A site assembled from helices and strands poses a mixed chemical problem: a binder must cover nonpolar surface while repaying every charged or polar group that it strips of water. The target here is an acyl-CoA thioesterase from Nocardioides luti, and the binder is a nanobody. All structures and binding outcomes that follow come from computation, not measurement.

Target sequence: MDAMGHVNNVVYFRYFETVRIECFAALGLGPIGKATDVGPILHSTSCRYRIPLTHPDTVTVGARIGEVGEDRFDMTYRVVSHRHGAVAAEGQALVVTFSYSTGTKAPVPDELRTRLLELSD

Starting nanobody: QVQLQESGGGLVQAGGSLRLSCAASGNISSFNIMGWYRQAPGKERELVASILRRGIIIYADSVKGRFTISRDNAKNTVYLQMNSLKPEDTAVYYCAAIRFYGGGPGVGLGKGNLYWGQGTQVTVSS

Computed backbone of the complex, before any changes:
Amino acid sequence: MDAMGHVNNVVYFRYFETVRIECFAALGLGPIGKATDVGPILHSTSCRYRIPLTHPDTVTVGARIGEVGEDRFDMTYRVVSHRHGAVAAEGQALVVTFSYSTGTKAPVPDELRTRLLELSD
Amino acid sequence: QVQLQESGGGLVQAGGSLRLSCAASGNISSFNIMGWYRQAPGKERELVASILRRGIIIYADSVKGRFTISRDNAKNTVYLQMNSLKPEDTAVYYCAAIRFYGGGPGVGLGKGNLYWGQGTQVTVSS
């Protein structure tokens, strides 16, 4: 809670991160440097705030896989306030696939691409 | 409004088998991802297996070839067949489901469209 009695802006990015981590886990995509050489790095993320959240409230935080590029893919997020019956915030992330051994961007591995495309449909 | 209930856990000797079930109160075909996670004492929760809506299956390396995930949309149930069990498979096993935009009623704060069951204990004795 910030000094104005509203949910602090950084909390929305924590909502996005929570959903993103769970989606990555469910896709079998672990941290860079684990069993595979290629993994995701968050290149950039943003949030557009529409309605200030206050307690008590129940929120739904959802994610979507957007466009899948050669070495990257988009995610979008939504925070829905049940108290207000409306979207309270929207987010975006650009995720790049990165090779641990070369230290550079790498193509989205074929298996990951297939999984991402199934979810983006 | 969606609730997930695991069953089928228990005590089994190494080399044995168990079948876990996860019954959902809602229509499971609406979830984009369903899966099984486990948490052993003192360890972080980890993915065991997941199944995507159109049938792509993902396994953790530690269970490939021994565990099989499946689903029955008519029964709103996801299964985990666990064969050749080892003592290191001992954990609480949780069913989970993820629904993207346009899903049903939300979950509590900080979880988004991620739903969890209460867990079922699996203990593998040597």

Numbering is sequential along each chain rather than by an antibody scheme, and every mutation is in the binder. The starting design has no reliably modelled binding position.

Round 1 introduces p.Ile56Thr/p.Gly102Arg/p.Gly103Pro, and the binder is predicted to attach far more firmly. A defined complex emerges, in which Thr56 of CDR2 hydrogen-bonds to target Glu118, as isoleucine's side chain cannot. In CDR3, Pro103 rests against target Arg64 and may stiffen the loop, while Arg102 finds no lasting partner. The contributions cannot be separated, and the trio becomes the current lead.

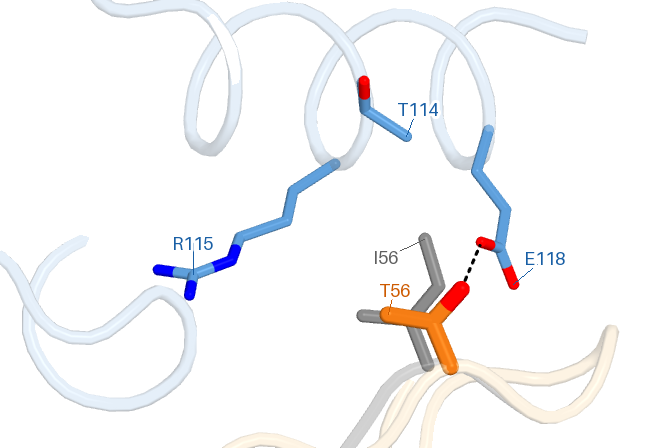
The p.Ile56Thr site beside target Thr114, Arg115 and Glu118, with the old side chain gray, the new one orange and target residues blue. Throughout, dashed lines are the polar contacts of just the one model drawn; the description keeps to bonds found in a majority of the models.

According to the prediction, the p.Arg54His/p.Tyr101His/p.Lys111Tyr variant of round 2 binds far worse than the current lead, with no dependable placement. In the lead, Arg54 forms a salt bridge with target Asp121, Tyr101 lies across the target strands, and Lys111 only grazes target Thr60. Histidine, smaller and mostly neutral, probably replaces neither of the first two well, though no single change can be blamed.

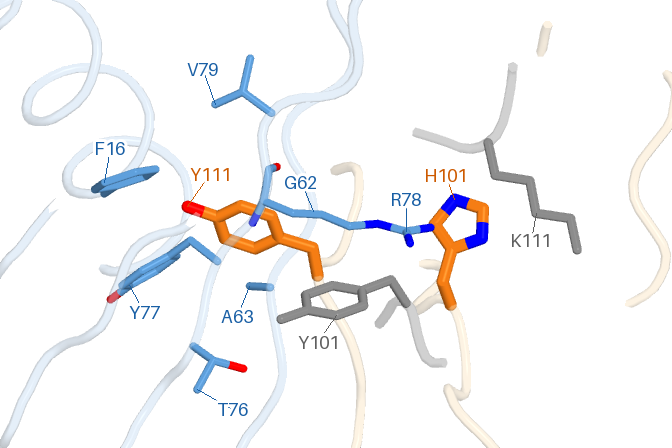
The p.Tyr101His/p.Lys111Tyr changes, overlaid on the earlier pose, with target residues including Ala63, Thr76 and Arg78.

Carrying p.Ile58Ala in round 3, the binder forms a weaker predicted interaction than the current lead. Ile58 of CDR2 covers target Leu27 and Arg115, whereas alanine reaches only Arg115. Binder Ile33 picks up Leu27, but Leu47 and Ser50 lose target Ala26, suggesting that the larger side chain helps seat its neighbours.

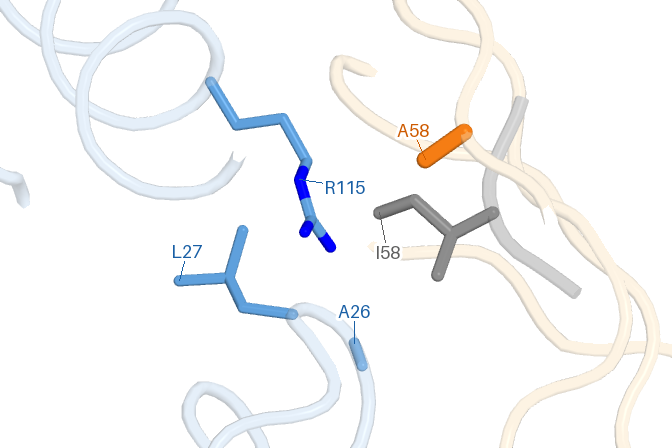
The p.Ile58Ala site with target Ala26, Leu27 and Arg115.

With p.Ile33Met, round 4 is expected to attach far less firmly, and no convincing complex forms. Ile33 of CDR1 sits against target Ala26 and Leu119. Methionine is also nonpolar, so the fit probably depends on isoleucine's compact, branched shape.

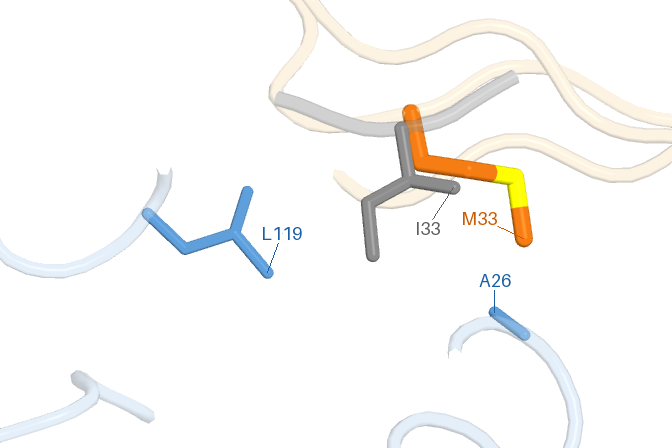
The p.Ile33Met change, overlaid on the earlier pose, with target Ala26 and Leu119.

Round 5 tests p.Ser50Thr/p.Gly112Asp, predicted to bind far worse and without a settled position. Ser50 hydrogen-bonds to the backbone of target Ala26, and Gly112 just brushes target Thr60. Threonine's extra methyl may crowd that bond, or aspartate may disturb CDR3; the pairing leaves this open.

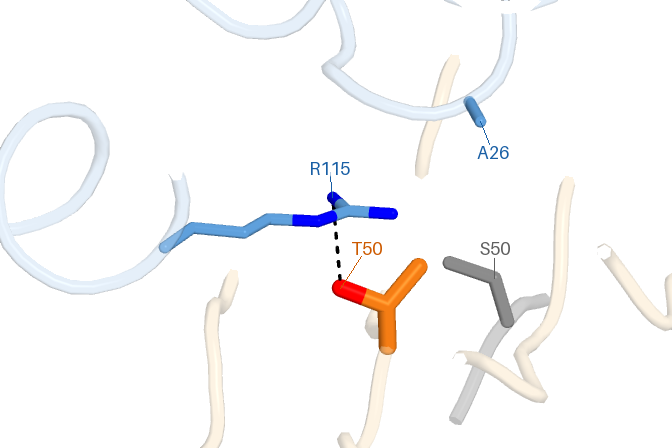
The p.Ser50Thr site with target Ala26 and Arg115.

In round 6, p.Tyr101Gln makes the modelled interaction far weaker, and the docking becomes uncertain. Tyr101 contacts target Gly62, Ala63, Arg64, Thr76, Tyr77 and Arg78, pairs backbone to backbone with Ala63, and hydrogen-bonds to Thr76. Glutamine can still form hydrogen bonds but, like histidine earlier, presumably covers too little of this surface.

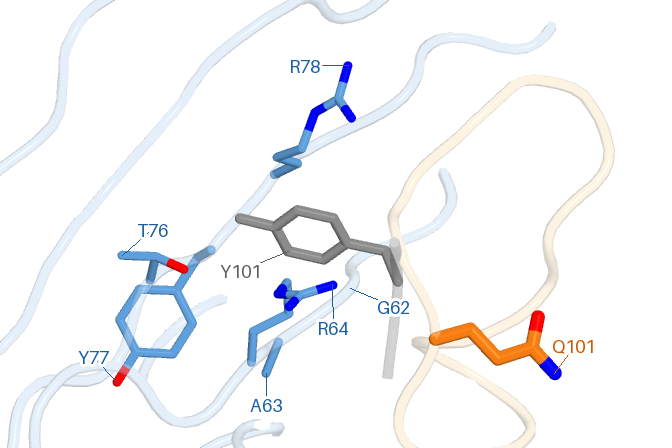
The p.Tyr101Gln site with target Gly62 to Arg64 and Thr76 to Arg78.

Carrying p.Leu52Ile, the round 7 binder is predicted to hold far less firmly, again with no trustworthy placement. Leu52 of CDR2 nestles against Arg115, Glu118 and Leu119 on a target helix. Isoleucine is the same size but branches nearer the backbone, which points to a tight requirement for shape.

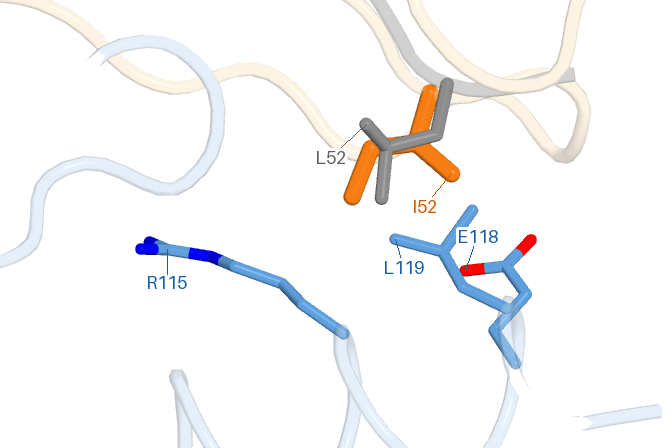
The p.Leu52Ile site with target Arg115, Glu118 and Leu119.

The p.Val107Ile/p.Asn113Leu variant of round 8 is computed to bind better than the current lead, and replaces it. Val107 only skims target Val80 and Val87; Ile107 settles against Gly85 and Val87, and its backbone hydrogen-bonds to Arg78. Leu113 gives up asparagine's hydrogen bond to the target Ala63 backbone, lying instead against Ala63 and, as before, Val19. Better nonpolar coverage plausibly outweighs that loss and the lapsed contacts of binder Ile98 and Trp116, but neither mutation is tested alone.

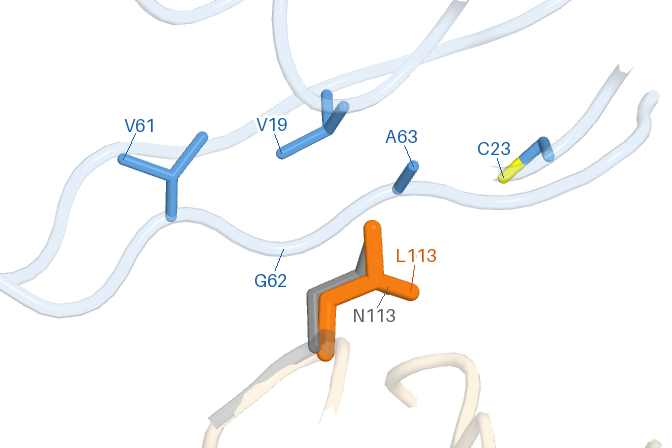
The p.Asn113Leu site with target Val19, Cys23 and Val61 to Ala63.

Round 9, p.Tyr101Phe/p.Gly104Asp, gives a weaker predicted interaction. Phe101 keeps the ring contacts and adds a backbone hydrogen bond to target Arg64, but lacks the hydroxyl for Thr76. Position 104 has no stable partner before or after, while binder Gly106 and Ile107 lose their backbone bonds to target Arg78. Either the missing hydroxyl or an altered loop could be responsible.

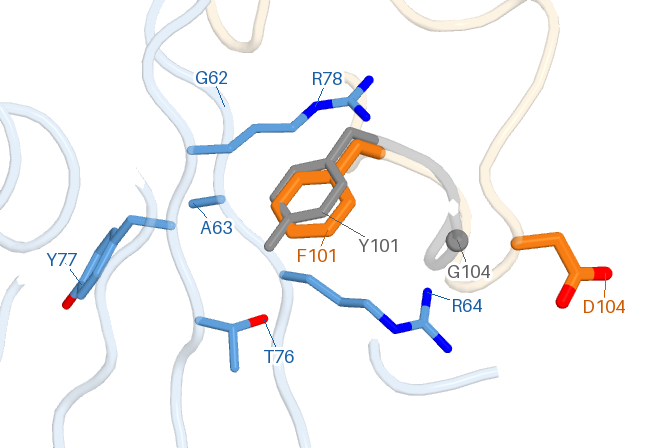
The p.Tyr101Phe/p.Gly104Asp variant with target residues including Arg64, Thr76 and Arg78.

With p.Phe100Leu in round 10, the binder is expected to attach far less firmly. Phe100 of CDR3 spans target Cys23, Ala63, Arg64, Ile65 and Leu119, where helices meet strand; leucine retains only Ala63 and Leu119. Binder Ile98 reaches Cys23 and Tyr37 bonds to the target Ala26 backbone, but these apparently cannot replace the ring.

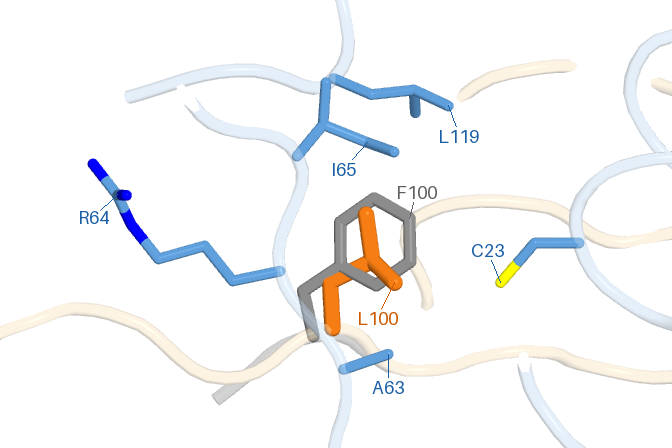
The p.Phe100Leu site with target Cys23, Ala63, Arg64, Ile65 and Leu119.

According to the prediction, round 11's p.Gly108Leu variant binds worse than the current lead. Gly108 lightly touches target Arg78, and leucine makes no persistent contact. Binder Tyr37 gains a bond to the target Ala26 backbone, but Ile107 loses its own to Arg78, so the loop may need glycine's flexibility.

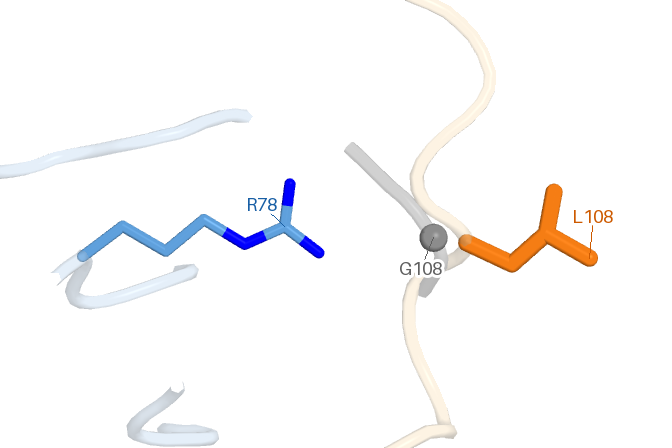
The p.Gly108Leu site with target Arg78.

Carrying p.Arg53Ser/p.Pro103Tyr/p.Gly112Leu, the round 12 binder forms a far weaker modelled interaction and has no credible position. In the lead, Pro103 meets target Arg64, while Arg53 and Gly112 only skim target Glu118 and Thr60. Such light contacts explain little; replacing proline and glycine may reshape CDR3.

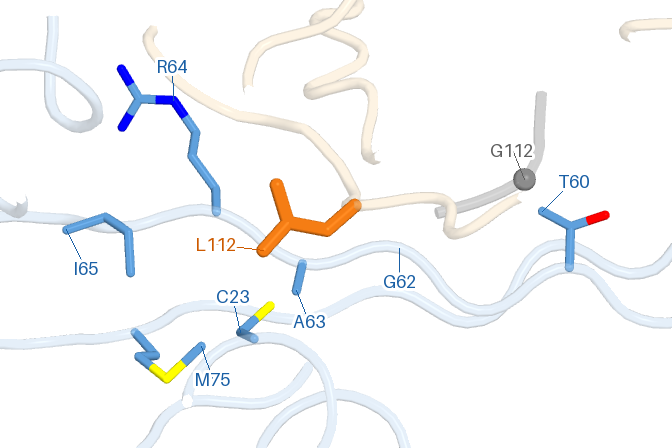
The p.Gly112Leu change, overlaid on the earlier pose, with target residues including Cys23, Thr60 and Ala63.

Round 13 makes p.Leu114Thr, and the binder is predicted to attach more firmly. Leu114 of CDR3 presses against target Glu22, whereas threonine hydrogen-bonds to it, probably a better match for a carboxylate. Backbone hydrogen bonds also appear from binder Gly110 to target Thr60 and from binder Leu113 to target Val61. This variant becomes the current lead.

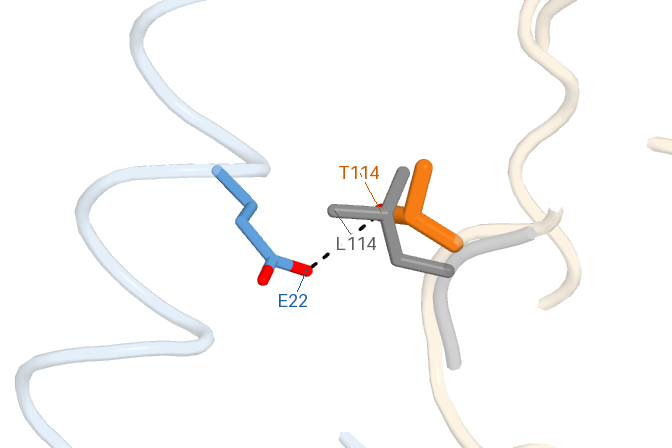
The p.Leu114Thr site with target Glu22.

Round 14 applies p.Gly108Leu to this lead, and the variant is computed to bind worse. Glycine's faint contacts with target Arg78 and Val80 vanish, and leucine gains none that persist. The contacts say little, but the repetition supports a conformational role for glycine.

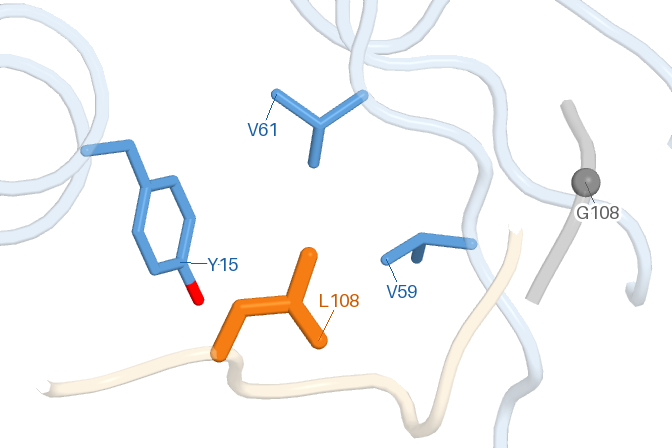
The p.Gly108Leu site, with the old binder overlaid on the new pose, and target Tyr15, Val59 and Val61.

In round 15, p.Tyr101Phe/p.Lys111Pro yields a weaker predicted interaction than the current lead. Position 111 grazes target Thr60 either way, and Phe101 preserves everything except the hydrogen bond to target Thr76. That loss recurs from round 9, implicating the hydroxyl, although a second mutation accompanies it both times.

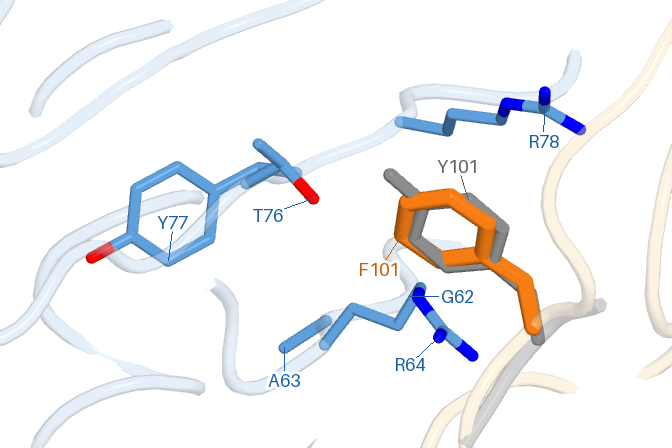
The p.Tyr101Phe site with target Gly62 to Arg64 and Thr76 to Arg78.

The best design overall is that of round 13, carrying p.Ile56Thr/p.Gly102Arg/p.Gly103Pro/p.Val107Ile/p.Asn113Leu/p.Leu114Thr. It is predicted to bind far better than the starting nanobody, with moderate confidence in the modelled interface.

Final nanobody: QVQLQESGGGLVQAGGSLRLSCAASGNISSFNIMGWYRQAPGKERELVASILRRGTIIYADSVKGRFTISRDNAKNTVYLQMNSLKPEDTAVYYCAAIRFYRPGPGIGLGKGLTYWGQGTQVTVSS

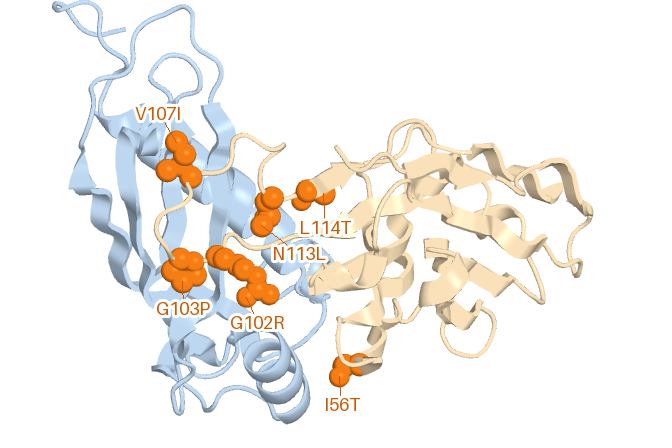
The whole final complex, with the target pale blue, the binder pale orange and the side chains that differ from the start as orange spheres.

For this target, the predictions favor an aromatic pair in CDR3: Phe100 between the target's helices and strand, and Tyr101 across its strands with a hydroxyl for target Thr76. Binder Ile33, Leu52 and Ile58 supply closely fitted aliphatic side chains against target Ala26, Leu27, Arg115 and Leu119, and the jointly introduced Ile107 and Leu113 extend the nonpolar coverage. The target's acidic residues suit polar partners: binder Thr114 for Glu22, Thr56 for Glu118 and Arg54 for Asp121. The predictions argue against shrinking the aromatics or Ile58, making even conservative swaps at Ile33 or Leu52, and adding bulk at Gly108. Binder Ser50, Pro103 and Gly112 also seem best retained, although their replacements are tested only in combination.